The target is peroxynitrite isomerase from Mycobacteriales.

Target sequence: MSEEKTPHGVLGPLAGFAGRWAGGGEGHYPTIDDFAYEEEIDFSWDGRPFLTYLSRTWAPGRARPMHTETGFLRAVGGGEAELLVTQPTGFTEIHRGPAESGGPGDAVFAPEQLHIAGSPDAKPVHGVRRRFTVDGDTLTYELWMAHADTPMTHHLSAALHRRG

Starting nanobody (VHH), numbered sequentially along the chain: DVQLVESGGGLVQPGGSLRLSCAASGFTFSTADMGWFRQAPGKEREFIGAIDSDSGSTYYEVSEKGRFTISRDNSKNTLYLQMNSLRPEDTAVYYCAASLLPFFYFVFQYWGQGTLVTVSS

In silico complex, binder last:
């Protein structure tokens, strides 16, 4: 890995994700009513070729916690990255694909799912697709899910602003 | 064809107790998070609490202060709500809810028709 201690020098195209982010999102799915949430995302960096990822969500007005997930967004060379993420609902996901940057503070990561592994009591999930985009101080993401009898269908979208 | 059917509602005096049941079918009950909600006339539906599928851990809104207890019996596909020290403001239709949703455990997919609880002297 690079001897440089800058995010760009070590993380490459992932550098734009580093930081703390706050904002909100919305959820849709054929089997639920639409809902909204507030979110904080932390992509923390300690100088190594990966970011520690933590997401926490709440109902609007921070009324109650809703979802959390955590893992790593790691640089794997050749312009590719992986997201390794674990769900309190009993499963883990591995996503891999190209990570691109149009300049300092920009990033796009639109991987494909490689693996989902669940404990015996995990919630049913057949597929997940994720897309993350950073444009300056705005982080957005989209999530698609295949779950129960619903094929891969858009489920979540969010926009967050950098806080640090 | 998921079905959730609440029962056990009725008229009770202040200070009394009721146990509500929710019979579930059409899904693997042991993998679902289950919850109880209520809706008083003219008010928004209010979350009471939930019990997860894995550990049987329960979560309650702070306002209930230990008067309500949620439990489940996976062998009977049944969710329970034990309500003690009932007050007139507990008068509402009580709803059972279930979720198999993998990313949000407080977002419920399936709902029962409700059972009426009236607390009145």

All structures and outcomes here are computed rather than measured, with each effect judged by comparing predicted interfaces.

## Step 1: Leu101Thr + Phe103Leu

In the binder's CDR3, Leu101 touches target His155, while Phe103 nestles among target His67, Gln87, Phe91, Glu93, Val128, Leu143 and Met145. The pair comes out behind the starting design in the prediction.

Thr101 touches target Ile32 instead, and Leu103 keeps its backbone hydrogen bond to target His67 but packs only against Phe91 and Met145. Binder Asp33 also loses its salt bridge to target Lys123. An underfilled pocket is plausible, though the mutations' effects cannot be separated.

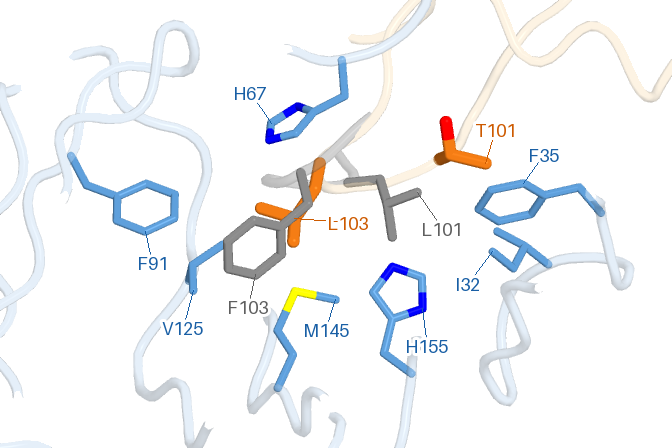
Leu101Thr + Phe103Leu near target Ile32, Phe91 and Met145, with old side chains gray, new ones orange and target residues blue. The close-ups each come from a single predicted structure, whose polar contacts are dashed; the description keeps to bonds found in a majority of the models.

## Step 2: Pro102Ser

Pro102 in CDR3 rests against target Phe91, Val125, Met145 and His147, and its backbone hydrogen-bonds to target Thr89. Serine is predicted to weaken binding greatly. The binder can no longer be placed reliably, perhaps because proline supplies both nonpolar contact and loop rigidity.

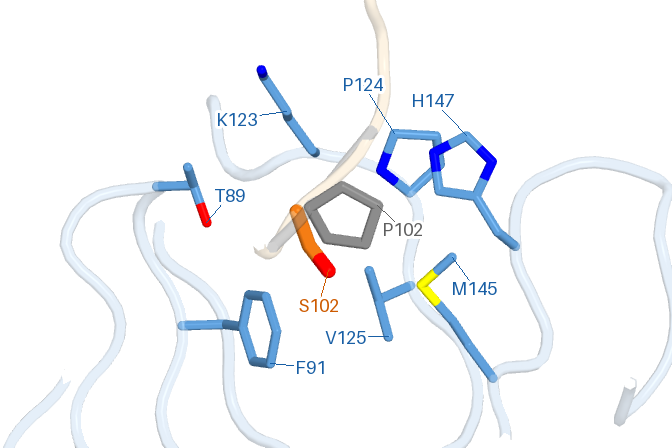
Pro102Ser beside target Thr89, Phe91 and Val125.

## Step 3: Pro102Thr

Threonine now replaces the same proline against target Phe91 and Val125. Computed binding falls far below that of the start, and the pose is uncertain. An extra methyl group apparently cannot stand in for the ring.

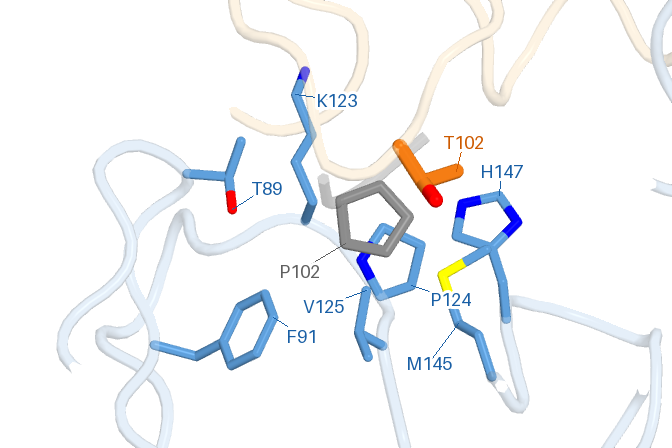
Pro102Thr with target Phe91, Val125 and Met145.

## Step 4: Phe103Pro

This mutation removes the aromatic ring lying against target Phe91, Leu143 and Met145. The variant badly underperforms the start in silico. No dependable pose emerges, but proline probably leaves the pocket empty and may disturb the backbone bond to target His67.

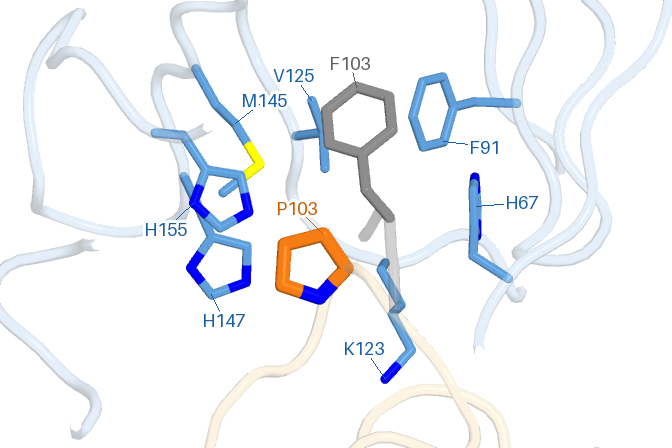
Phe103Pro near target His67, Phe91 and Met145.

## Step 5: Phe103Ile

Isoleucine offers the same target pocket a smaller, branched hydrophobic group. It is predicted to bind much worse than the start. With no trustworthy placement to inspect, the likely lesson is that hydrophobicity needs the appropriate size and shape here.

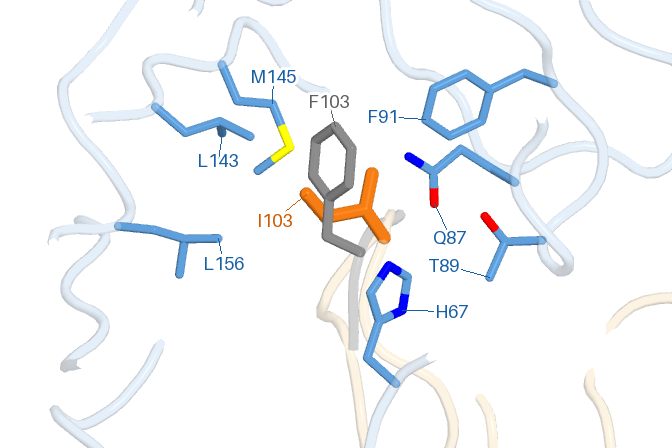
Phe103Ile among target Gln87, Phe91 and Leu143.

## Step 6: Phe103Gly

Glycine deletes the side chain that reaches target Val128 and Leu143. The design comes out far behind the start in the prediction, without a settled binding mode. Lost packing and a floppier loop could both contribute.

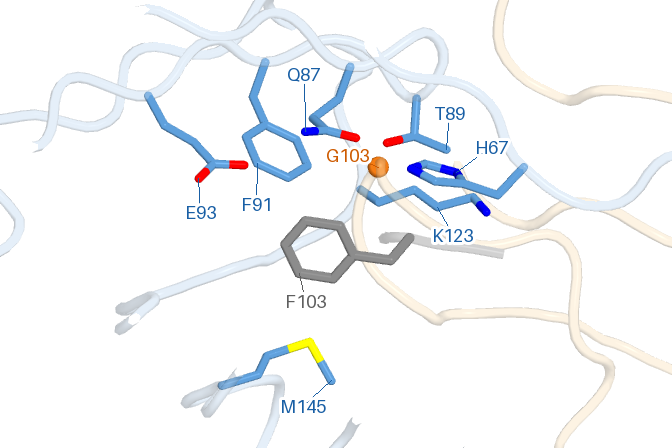
Phe103Gly laid onto the earlier design's pose, near target His67, Phe91 and Met145.

## Step 7: Phe106Arg

Further along CDR3, Phe106 lies against target Arg64 and Pro65. Computed binding is essentially unchanged with arginine, so the start remains the best design so far. Arg106 hydrogen-bonds to the backbone of target Pro65, which may offset the lost ring packing.

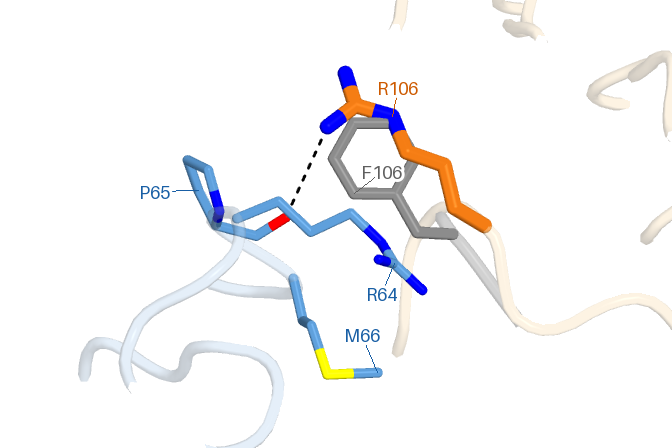
Phe106Arg beside target Arg64, Pro65 and Met66.

## Step 8: Pro102Trp

Tryptophan brings a large ring system to proline's spot against target Val125, Met145 and His147. It is predicted to weaken binding severely relative to the start, and its contacts are uncertain. Since small and large replacements both fare poorly, proline's particular shape seems to matter.

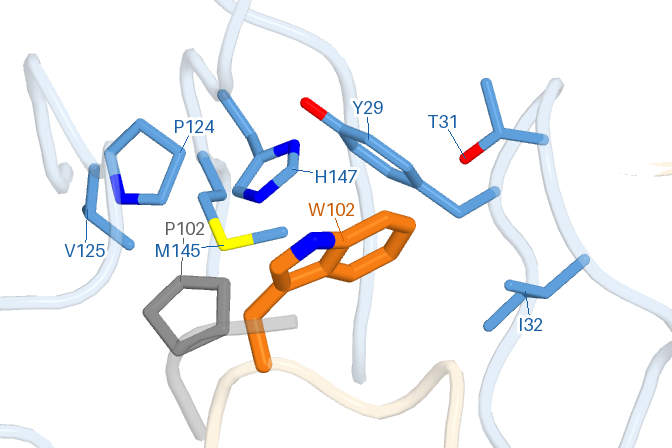
Pro102Trp near target Val125, Met145 and His147.

## Step 9: Val107Glu

Val107 in CDR3 covers the nonpolar target residues Ile32 and Phe35. Glutamate underperforms the start in silico. Glu107 leaves that patch, forming a salt bridge with target Arg64 and touching Met66. The new charge pair probably does not repay the lost hydrophobic contact.

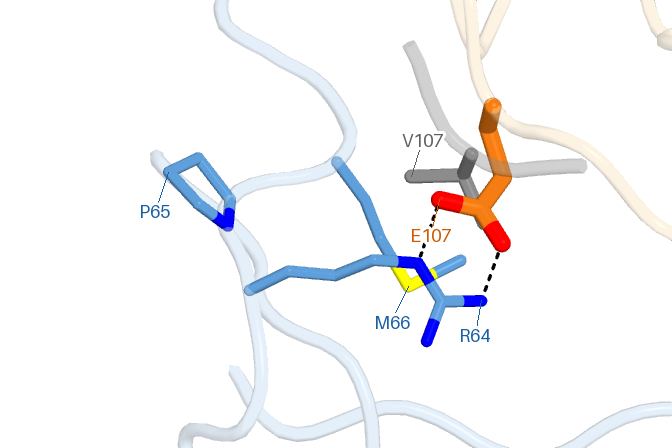
Val107Glu near target Arg64 and Met66, with the old binder laid onto the new pose.

## Step 10: Phe103Ser

Serine puts a small polar group where the ring meets target Phe91 and Met145. Computed binding goes down from the start, and the pose is unreliable. Lost pocket filling again fits, though nothing in the contacts explains why the drop is milder than with isoleucine.

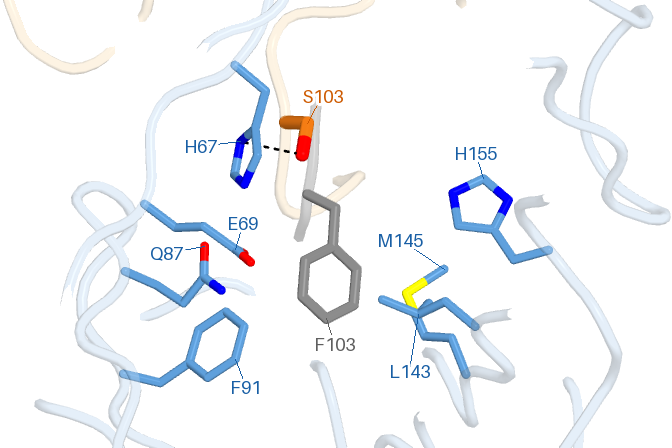
Phe103Ser with target His67, Phe91 and Leu143.

## Step 11: Phe106Tyr

This adds a hydroxyl to the ring resting on target Arg64 and Pro65. The variant is predicted to bind better and becomes the best design so far.

Tyr106 keeps the same partners. Elsewhere, binder Thr31 and Ser53 gain hydrogen bonds to target Lys123, while Leu101 loses its own and its contact with target His155. Binder Asp54 also no longer sits close to the like-charged target Asp121. The benefit may come from this resettling, since the local contacts do not explain it.

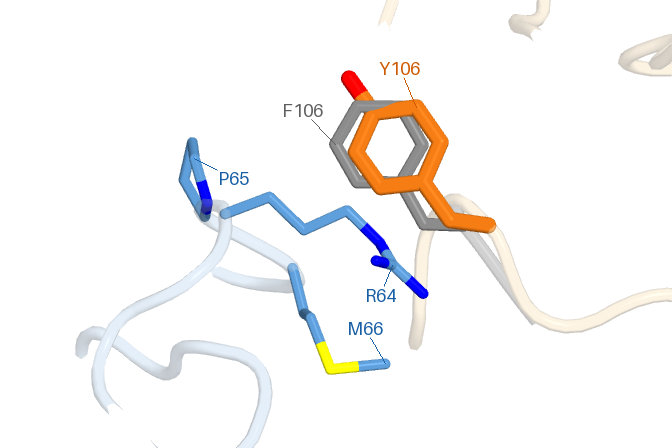
Phe106Tyr against target Arg64 and Pro65.

## Step 12: Asp54Leu + Gln109Glu

In the Tyr106 design, Asp54 in CDR2 has no steady partner, while Gln109 in CDR3 hydrogen-bonds to target Thr31 and His147 and touches Ile32. Together the mutations come out ahead in the prediction, and both are carried forward.

Leu54 leans on target Asp121, and Glu109 retains the hydrogen bonds. Removing a negative charge near Asp121 could help, as could a charged acceptor at 109, but neither can be credited alone.

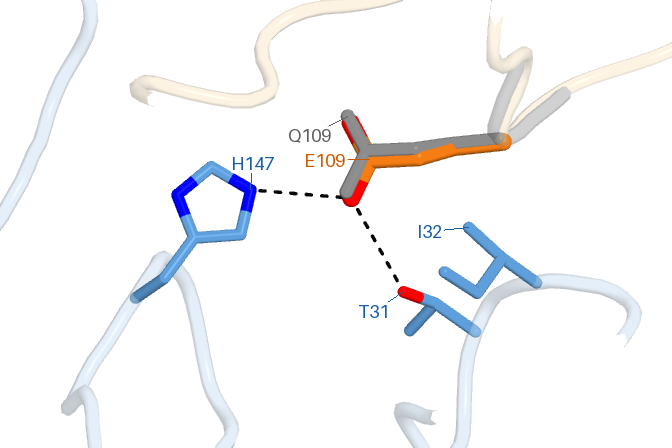
Gln109Glu with target Thr31, Ile32 and His147.

## Step 13: Glu109Tyr

Tyrosine replaces the new glutamate that bonds to target Thr31 and His147. Computed binding drops steeply from the best design so far. The complex has no reliable arrangement, possibly because a bulky ring cannot reproduce the hydrogen bonds that glutamine and glutamate both make.

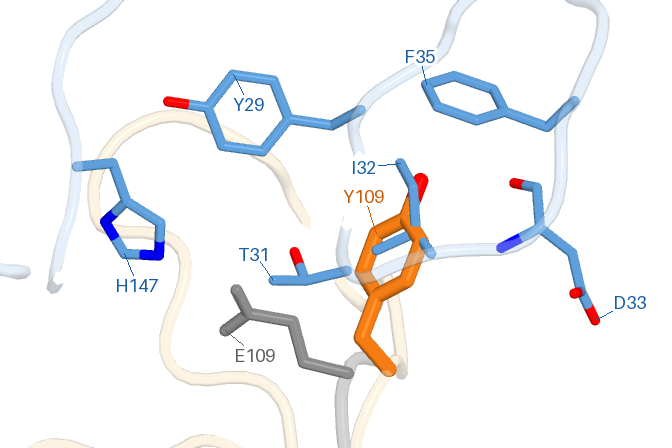
Glu109Tyr laid onto the earlier design's pose, near target Thr31 and His147.

## Step 14: Phe104His

Phe104 in CDR3 sits among target Phe35, Tyr37, Thr57, Met66, His67 and Leu156. Histidine comes out about level in the prediction and is not kept. It preserves those contacts and adds a hydrogen bond to Thr57, while binder Pro102 loses touch with target His147. The new bond may just pay for burying a more polar ring.

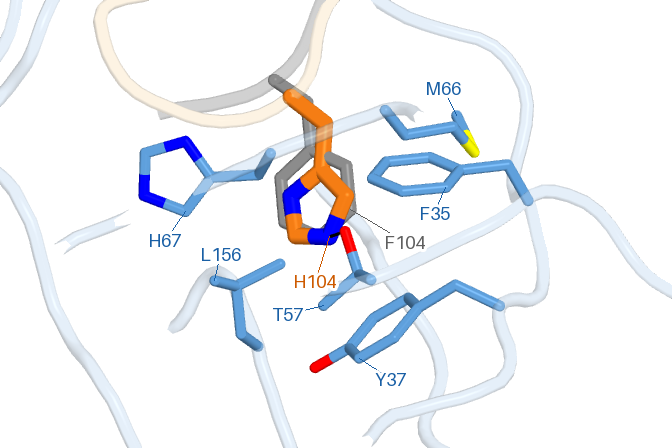
Phe104His among target Phe35, Tyr37 and Thr57.

## Step 15: Tyr106His

Here histidine replaces the tyrosine lying on target Arg64 and Pro65. It underperforms the best design so far in silico. His106 only grazes those residues, so the smaller ring probably gives up more than binder Tyr105 gains by newly touching target Pro88.

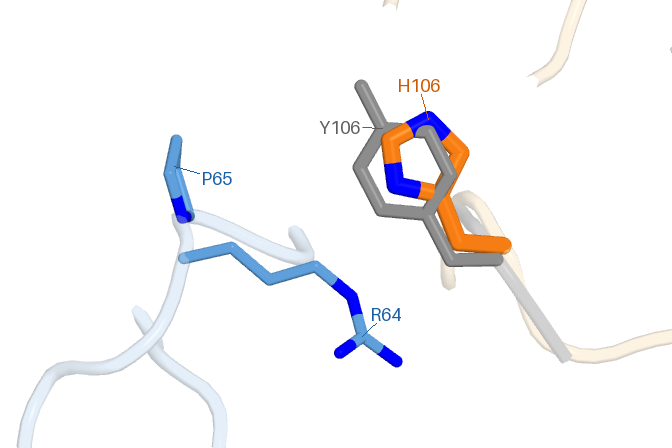
Tyr106His beside target Arg64 and Pro65.

## Step 16: Leu100Glu

Leu100 in CDR3 contacts target Pro124. Glutamate is predicted to strengthen binding and joins the best design so far. Glu100 touches the same proline, so the contacts offer no explanation. Attraction to nearby target Lys123 is conceivable, but no new salt bridge appears.

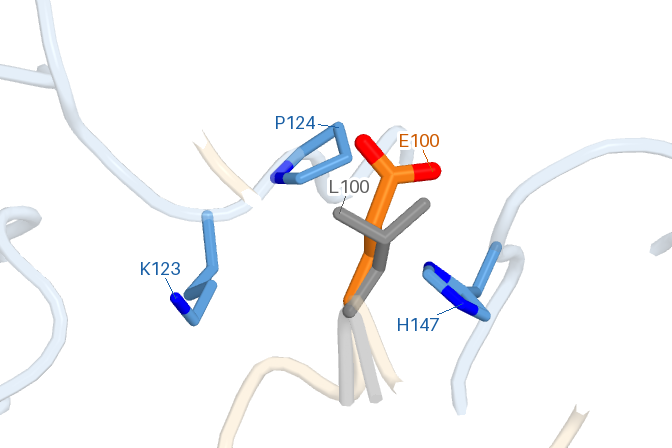
Leu100Glu near target Lys123, Pro124 and His147.

## Step 17: Thr31Lys + Val107Tyr

The binder's Thr31, in CDR1, touches target Asp121 and makes a backbone hydrogen bond to Lys123, while Val107 covers target Ile32 and Phe35. This pair is predicted to bind far worse than the best design so far.

Lys31 and Tyr107 gain hydrogen bonds to the backbones of target Pro120 and Asp33, respectively, and Tyr107 extends its packing to target Met66. However, binder Tyr59 and Glu61 lose hold of target Arg64, and Phe104 loses target Thr57. Either larger side chain might be shifting the binder at the expense of other contacts.

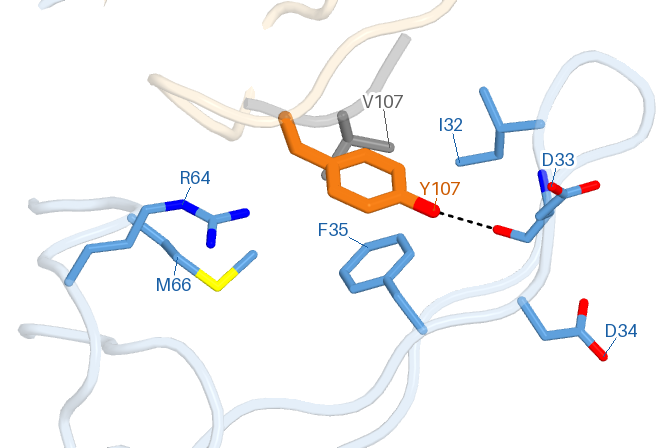
Val107Tyr with target Ile32, Asp33, Phe35 and Met66.

## Step 18: Val107Ile

Isoleucine adds one carbon to the side chain on target Ile32 and Phe35. Computed binding holds about steady, so valine stays. Ile107 keeps both partners and reaches target Met66, suggesting that a little more nonpolar bulk is tolerated without reward.

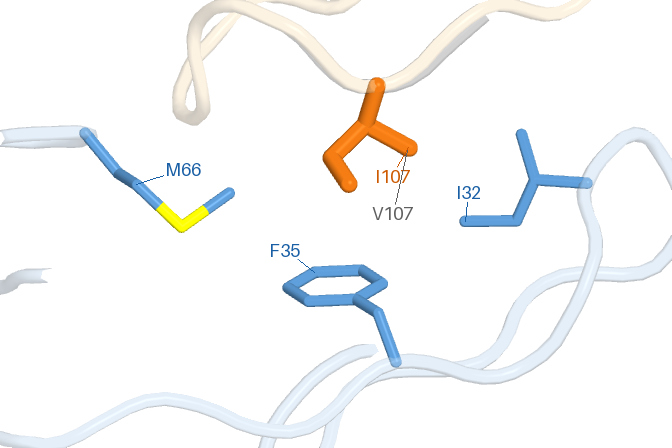
Val107Ile against target Ile32, Phe35 and Met66.

## The final design and what the target wants

The overall best design, from step 16, carries Asp54Leu + Leu100Glu + Phe106Tyr + Gln109Glu. It is predicted to bind far better than the start, with a confidently modelled interface.

Final sequence: DVQLVESGGGLVQPGGSLRLSCAASGFTFSTADMGWFRQAPGKEREFIGAIDSLSGSTYYEVSEKGRFTISRDNSKNTLYLQMNSLRPEDTAVYYCAASELPFFYYVFEYWGQGTLVTVSS

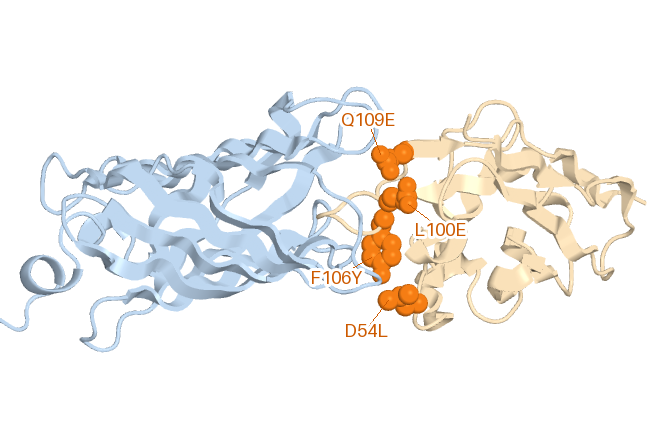
The final complex, with the target pale blue, the binder pale orange and side chains that differ from the start as orange spheres.

The predictions favor an interface carried by CDR3. Keep Pro102 against target Phe91 and Val125, and Phe103 in the pocket lined by target Phe91, Leu143 and Met145. Binder position 104 accepts either phenylalanine or histidine, 106 does best with tyrosine beside target Arg64, and 107 suits valine or isoleucine on target Ile32 and Phe35.

Around that core, they favor glutamate at binder position 100, and leucine at 54 together with a glutamate at 109 that hydrogen-bonds to target Thr31 and His147. They argue against replacing Pro102 or shrinking Phe103, and against histidine at 106, glutamate at 107, tyrosine at 109, or Lys31 combined with Tyr107.